The target, a DUF2963 domain-containing protein from Candidatus Phytoplasma solani: MQKAKEYQTTYYQPDGTTVDYITEFDPSTRKIVKATIFQQDGTTVDSISDFDPSTGEPVKTTTYQDDGTTVDFISDFDPSTGELVKTTFYQSDGTIFDIINF

The starting binder, a nanobody (VHH): QVQLVETGGGLVQAGGSLRLSCAASGNIDGILITGWFRQAPGKQRELVAAIAEDGKTGYADSVKGRFTISRDNTKGSVYLQMNSLKPEDTAVYYCAALVLERGFIISRYWGRGTQVTVSS

Folding the sequences together gives this model.
């Protein structure tokens, strides 16, 4: 079944040409659902944030190491308050290094 | 942007104490969590202690009961009191902050680190 296209907006660094981040929106609610933040080069992913499509509040942010592909840590948020709930830190092999609960 | 500066590292004998300080400046209102990480030569960086914006704290099992993290809300400073130090606590200690920027971006800032050496 074909899905409707998502809406997105690209934001640029002060030079006006290097991508800073891209936000994606739910086409029916028009609320943010995803943000992809890039490193200074504008091409390597720094982090990806997921948002609750009904409230627009952050739910989870996955932050990558300098390679843009290896998970460094994941932060989980309470979608009703926007408060940080947990941060999980990972080793390079994908196993859990440590967890901080808040 | 947030700037982090660590002080208080040094050489101490086993059983001794040190107090690390991390001074934060800049847009500190967006700080979600401030923490201390450490890295010994040849080992991966590990989280030692962290304090969230609401004052809740967390500790690695290896330091629980010996280390205490605290924060001065009026000055943007975070402290790590390290008691009953052991040689295995020897590492470079880094202050780090997770900062919410532009409503949804989470950025991590690091200090330069401060060396802690515990001799037997």
């Amino acid at each position: 079944m074909q899905k409707a296209k998502e809406y997105q907006t690209t934001y640029y660094q002060p030079d006006g040409t290097t991508v800073d981040y891209i936000t994606e929106f739910d086409p029916s609610t028009r609320k943010i659902v995803k943000a992809t933040i890039f490193q200074q080069d504008g091409t390597t992913v720094d982090s990806i944030s997921d948002f609750d499509p009904s409230t627009g509040e952050p739910v989870k942010t996955t932050t990558y190491q300098d390679d843009g592909t290896t998970v460094d840590f994941i932060s989980d948020f309470d979608p009703s308050t926007g408060e940080l709930v947990k941060t999980t830190f990972y080793q390079s092999d994908g196993t859990i290094f440590d967890i901080i609960n808040f | 942007q947030v700037q982090l500066v660590e002080t208080g590292g040094g050489l101490v004998q086993a059983g001794g104490s040190l107090r690390l300080s991390c001074a934060a400046s800049g847009n500190i209102d967006g700080i979600l969590i401030t923490g201390w990480f450490r890295q010994a030569p040849g080992k991966q960086r590990e989280l030692v202690a962290a304090i969230a914006e609401d004052g809740k704290t967390g500790y690695a099992d290896s330091v629980k009961g010996r280390f205490t993290i605290s924060r001065d809300n009026t000055k943007g400073s975070v402290y790590l009191q390290m008691n009953s130090l052991k040689p295995e606590d020897t590492a470079v200690y880094y202050c780090a902050a997770l900062v919410l920027e532009r409503g949804f971006i989470i950025s991590r800032y690091w200090g330069r680190g401060t060396q802690v050496t515990v001799s037997s």

The site is a face of the target's strands, where aromatic and aliphatic side chains lie among threonines and acidic residues. Both chains are numbered sequentially, without an antibody numbering scheme. All structures and outcomes here come from computation, with no affinity measured. Each step mutates the baseline, the best binder so far.

## Step 1: L32G/R102A/F104E/R108K

Binder L32 rests on target F77, and F104 on target Y21, T23, A35 and F51. R102 and R108 form salt bridges to target D20 and D72. True or false: these mutations change predicted binding very little.

Result: False; predicted binding deteriorates. No reliable pose emerges. Losing hydrophobic bulk and charge pairing together may be responsible, but no single mutation can be blamed.

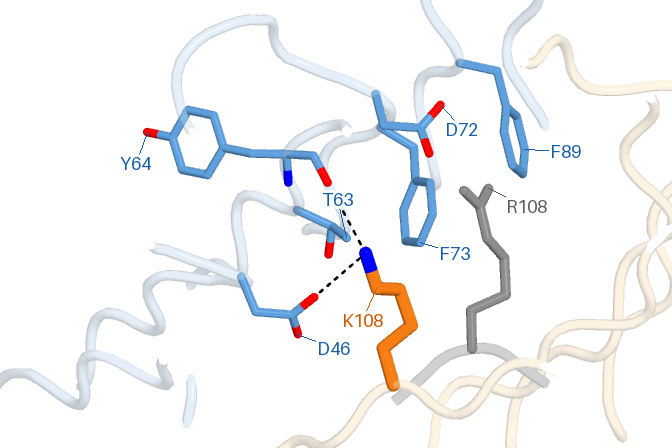
R108K near target D46, D72 and F73, with the old side chain gray, the new one orange and target residues blue. Throughout, dashed lines are the polar contacts of just the one model drawn; the text counts only contacts that most of the models share.

## Step 2: I33L

In CDR1, I33 lies against target L84 and F102. Is I33L predicted to be beneficial, detrimental or neutral?

Result: Neutral. Leucine keeps the contact with target F102, though not L84, so a similar hydrophobic side chain seems sufficient.

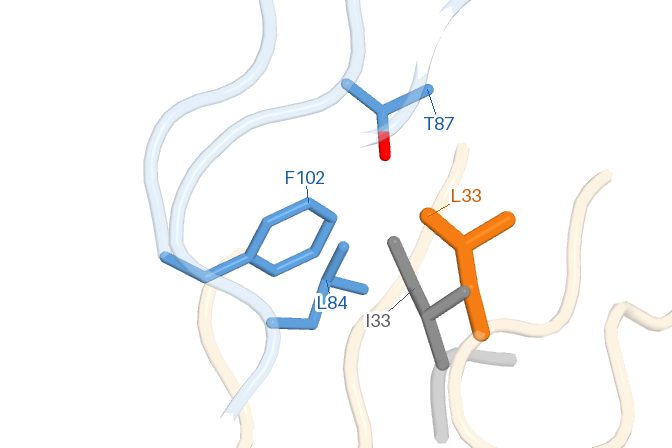
I33L with target L84, T87 and F102.

## Step 3: L100R

Binder L100, in CDR3, has no stable contact with the target. Which way does predicted affinity move with arginine here?

Result: Nowhere; it stays about level. Arginine hydrogen-bonds to the backbone of target G82, but an exposed bond may gain little over bonding to water.

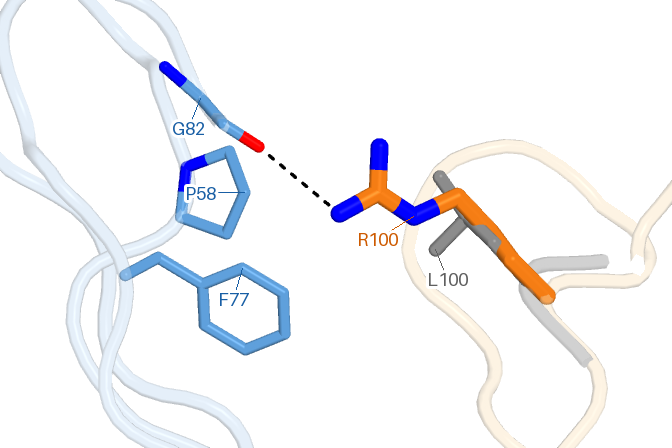
L100R with target P58, F77 and G82.

## Step 4: L32I/A52V

Binder L32 sits on target F77, and A52, in CDR2, on target F102. How do these mutations affect the modelled bound state?

Result: It is essentially unaltered. Binder I32 only grazes target L84 and F102, while V52 keeps alanine's partner. Both swaps preserve hydrophobic character, which may explain the tolerance.

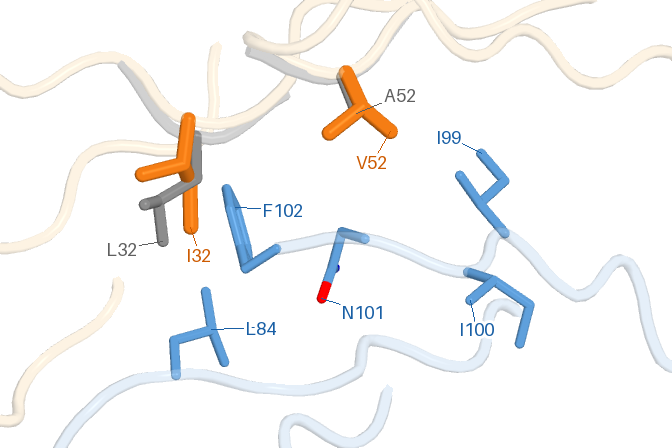
A52V and L32I near target L84, I100 and F102, with the old binder laid onto the new pose.

## Step 5: D54N

In CDR2, D54 lies close to target E83, another negative charge. With asparagine instead, would predicted binding get stronger?

Result: Yes, and D54N enters the baseline. N54 settles against target F102, and the pose shifts, moving binder L32 from target F77 to L84. Removing charge repulsion while keeping the side chain's size is the likely benefit.

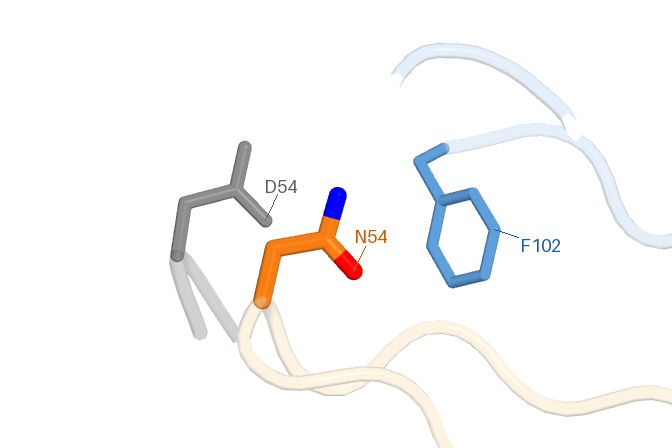
D54N beside target F102.

## Step 6: N54H/Y59A/R102W/R108E

Binder N54 contacts target F102, Y59 brushes target D98, and R102 and R108 pair with target D20 and D72. True or false: these mutations change predicted binding very little.

Result: False; predicted binding deteriorates sharply, leaving no dependable pose. Glutamate at 108 could repel target D72, although the other three mutations may also contribute.

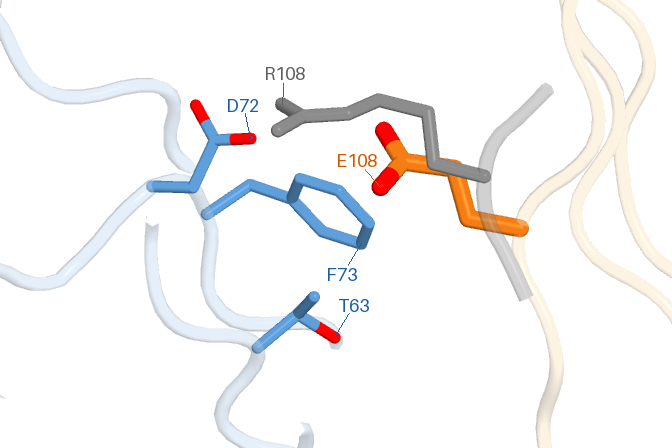
R108E with target T63, D72 and F73.

## Step 7: Y59R

Binder Y59, in CDR2, only skims target D98. Which label fits the prediction for Y59R: beneficial, detrimental or neutral?

Result: Neutral. Despite the nearby acid, arginine finds no lasting partner. This side chain appears to contribute little.

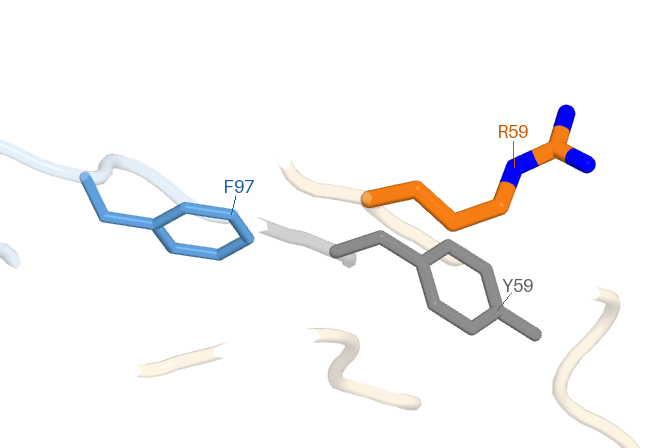
Y59R near target F97.

## Step 8: E53Y/K56G

In CDR2, E53 makes no consistent contact, while K56 hydrogen-bonds to the backbone of target F102. In which direction do these mutations move predicted affinity?

Result: Upward, and both join the baseline. Y53 meets target F102, G56 lightly touches target I100, and binder I106 leaves target F77. Trading an acid for an aromatic contact plausibly helps, but the two mutations are not tested apart.

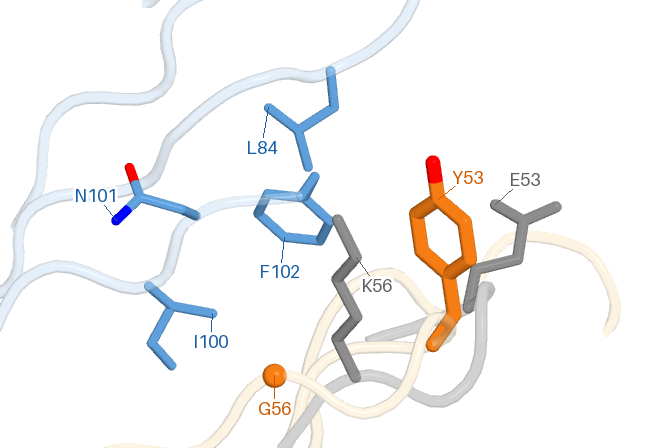
K56G and E53Y with target L84, I100, N101 and F102.

## Step 9: L32G/I33S/R102K/R108S

Binder L32 contacts target L84, and I33 target T87, F89 and F102. R102 grazes target D20 and Y21, and R108 pairs with target D72. What happens to the modelled bound state?

Result: It is strongly destabilised, and the pose changes. G32 loses contact, while S33 retains only target F102. K102 pairs with target D20, and S108 meets target T63 and F73. These contacts apparently cannot replace the lost CDR1 packing and D72 salt bridge.

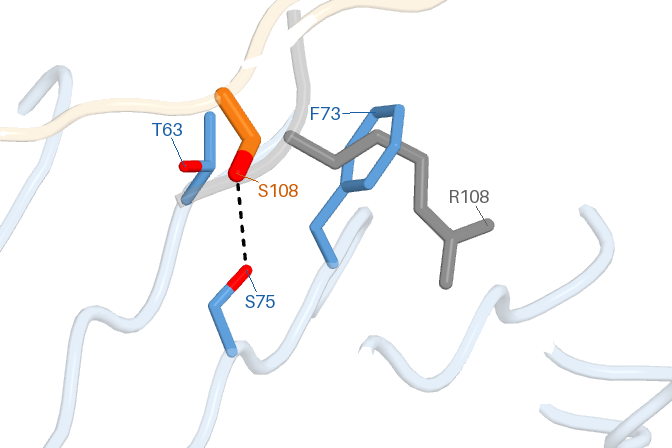
R108S near target T63, F73 and S75, with the old binder laid onto the new pose.

## Step 10: A52G/I106L

Binder A52 lies against target F102, and I106, in CDR3, against target F73. Would these mutations strengthen predicted binding?

Result: No, it would weaken instead. G52 hardly reaches target F102, L106 contacts target T61 and F77, and binder L98 loses target F89. Altered CDR3 packing may be the cost, though this step cannot separate the mutations.

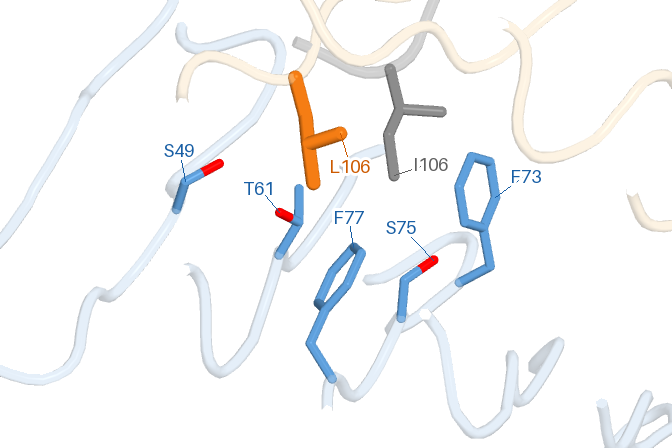
I106L with target T61, F73 and F77.

## Step 11: E101D

Binder E101, in CDR3, has no regular partner on the target. True or false: shortening it to aspartate changes predicted binding very little.

Result: False; predicted binding deteriorates sharply. D101 has no partner either, so direct contacts do not explain this. Contacts rearrange elsewhere, with binder L98 and I106 losing target F89 and F73, suggesting an effect on loop shape.

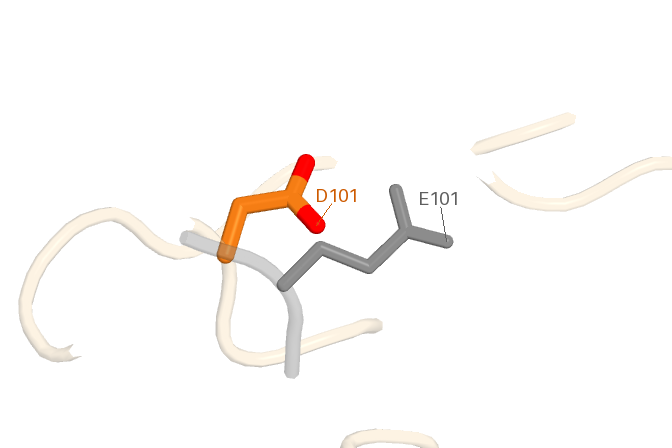
E101D, with no target residue close enough to be drawn.

## Step 12: F104S

The ring of binder F104, in CDR3, covers target Y21, A35 and F51. Is F104S expected to be beneficial, detrimental or neutral?

Result: Detrimental. Serine contacts target P58 instead, and binder R45 gains a salt bridge to target D66. The likely cost is losing a ring from the Y21 patch with nothing to replace it.

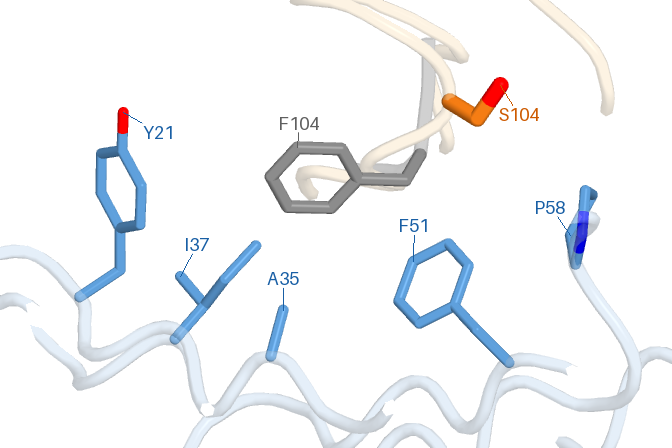
F104S with target Y21, A35, F51 and P58.

## Step 13: N54S

Binder N54 rests against target F102. Where does predicted affinity go with serine?

Result: Downward. The shorter side chain only just reaches target F102, suggesting that this position needs asparagine's reach as well as its lack of charge.

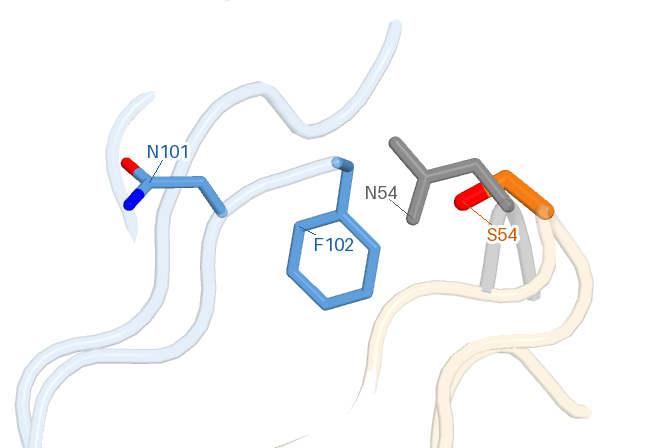
N54S beside target N101 and F102.

## Step 14: G58A/L100R/F104S/S107F

Binder G58, in CDR2, skims target F97, D98 and I100. In CDR3, F104 covers target Y21, A35 and F51, while L100 and S107 lack stable contacts. How would you characterise the effect on the modelled bound state?

Result: It is greatly stabilised, and all four mutations enter the baseline. In a shifted pose, A58 contacts target F89, D98 and I100, R100 bonds to the target G82 backbone, S104 meets target P58, and F107 lies on target Y21 and I37.

Alone, L100R is neutral and F104S detrimental. F107 may take over the aromatic role at target Y21 while A58 adds packing, but neither is tested alone.

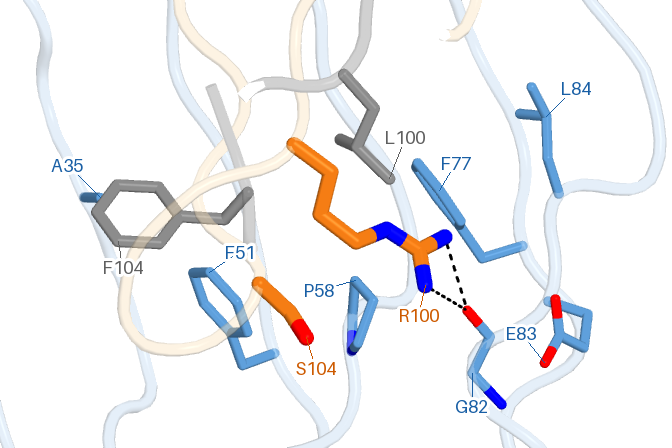
F104S and L100R with target A35, F51, P58 and G82.

## Step 15: R100P/G103A

In CDR3, R100 bonds to the backbone of target G82, and G103 brushes target F51. Would these mutations make predicted binding stronger?

Result: No, it would stay about the same. Proline loses the bond, and A103 grazes target I32 and F51. As in step 3, the G82 bond seems to matter little, though new contacts from binder Q44 and R102 could compensate.

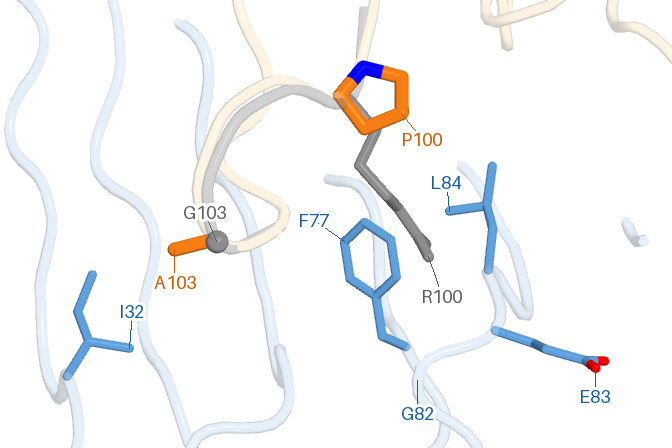
R100P and G103A near target I32, F77 and G82.

## Step 16: A52G

Binder A52 now contacts target I100 and F102. True or false: removing its methyl group changes predicted binding very little.

Result: False; predicted binding improves, and A52G is kept. Glycine touches both residues only lightly, but binder Y53 gains target L84, perhaps because CDR2 can settle differently. The loss in step 10 may therefore reflect I106L or the earlier baseline.

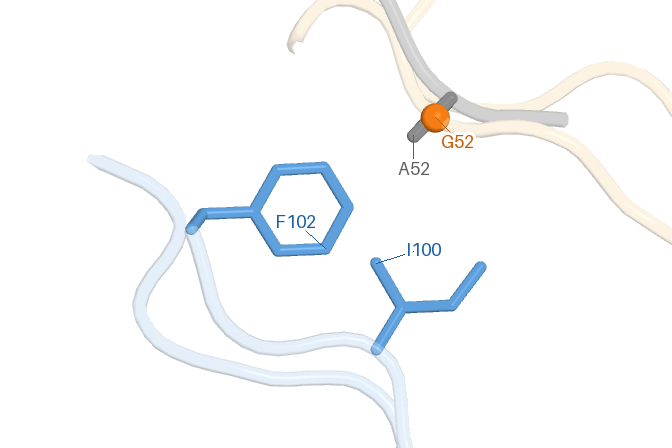
A52G with target I100 and F102.

## Step 17: I33V/T57A

Binder I33 sits against target T87 and F102, and T57, in CDR2, skims target D98, I99 and I100. Is this pair predicted to be beneficial, detrimental or neutral?

Result: Neutral. V33 and A57 make only light contacts, and binder Y53 loses target L84. As with leucine, position 33 seems to tolerate another aliphatic residue.

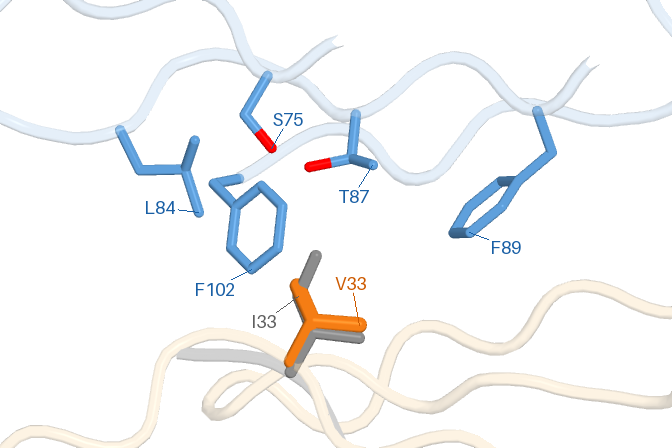
I33V with target L84, T87, F89 and F102.

## Step 18: I51N

Binder I51, in CDR2, makes glancing contact with target I100. Which way does asparagine move predicted affinity?

Result: Nowhere; it stays put. N51 touches the same residue just as lightly, so this side chain probably matters little to the interface.

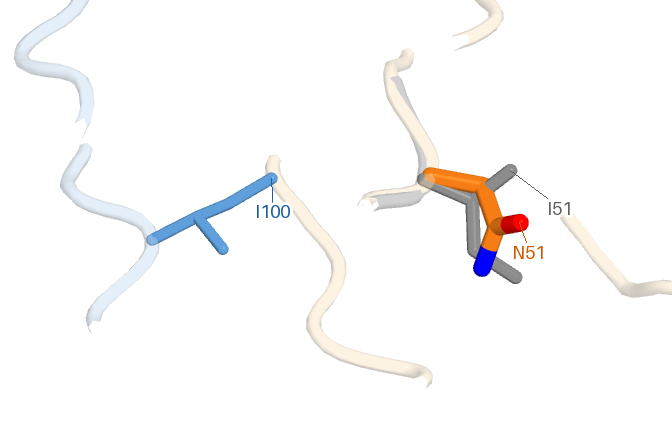
I51N beside target I100.

## Step 19: I106W

Binder I106 now lies against target T61 and F77. What does tryptophan do to the modelled bound state?

Result: It destabilises it. W106 contacts target F77 and L84, while binder L32 loses both and Y53 loses L84. The large ring probably displaces its neighbours.

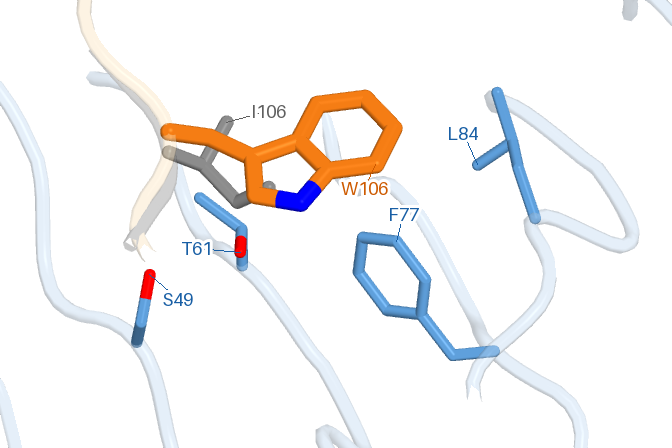
I106W with target T61, F77 and L84.

## What this target wants

The best design is the baseline from step 16, predicted to bind far better than the start: QVQLVETGGGLVQAGGSLRLSCAASGNIDGILITGWFRQAPGKQRELVAAIGYNGGTAYADSVKGRFTISRDNTKGSVYLQMNSLKPEDTAVYYCAALVRERGSIIFRYWGRGTQVTVSS

It carries A52G/E53Y/D54N/K56G/G58A/L100R/F104S/S107F.

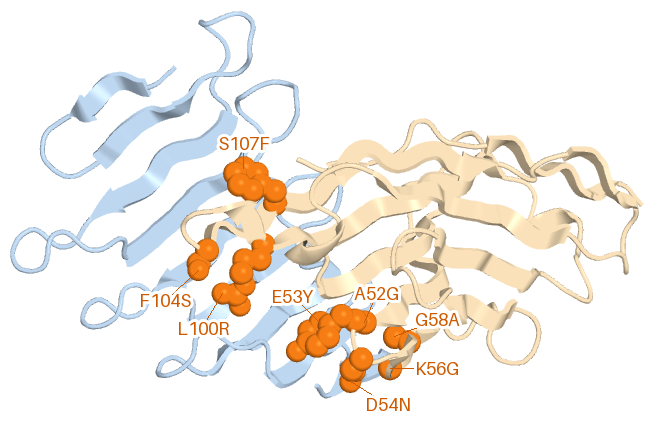
The final complex, with the target pale blue, the binder pale orange and side chains that differ from the start as orange spheres.

The predictions favor broad hydrophobic coverage. Around target F77, L84 and F102, that means aliphatic residues at binder 32 and 33, tyrosine at 53, asparagine at 54 and, in this setting, glycine at 52. Binder L47, A50 and A58 cover target F89, and L98 covers target F73. Target Y21 appears to want an aromatic partner, supplied here by F107, while target T61 and F77 suit isoleucine at binder 106.

Positive charge suits the acidic edge, where binder R108 pairs with target D46 and D72, and R45 with target D66, although neither arginine is tested alone. The side chains at binder 51, 59 and 100 seem more forgiving.

The predictions disfavor aspartate or serine at binder 54, tryptophan at 106, removing F104 without another ring for target Y21, and stripping hydrophobic and arginine contacts together. They also favor keeping binder E101, even though it has no steady contact with the target.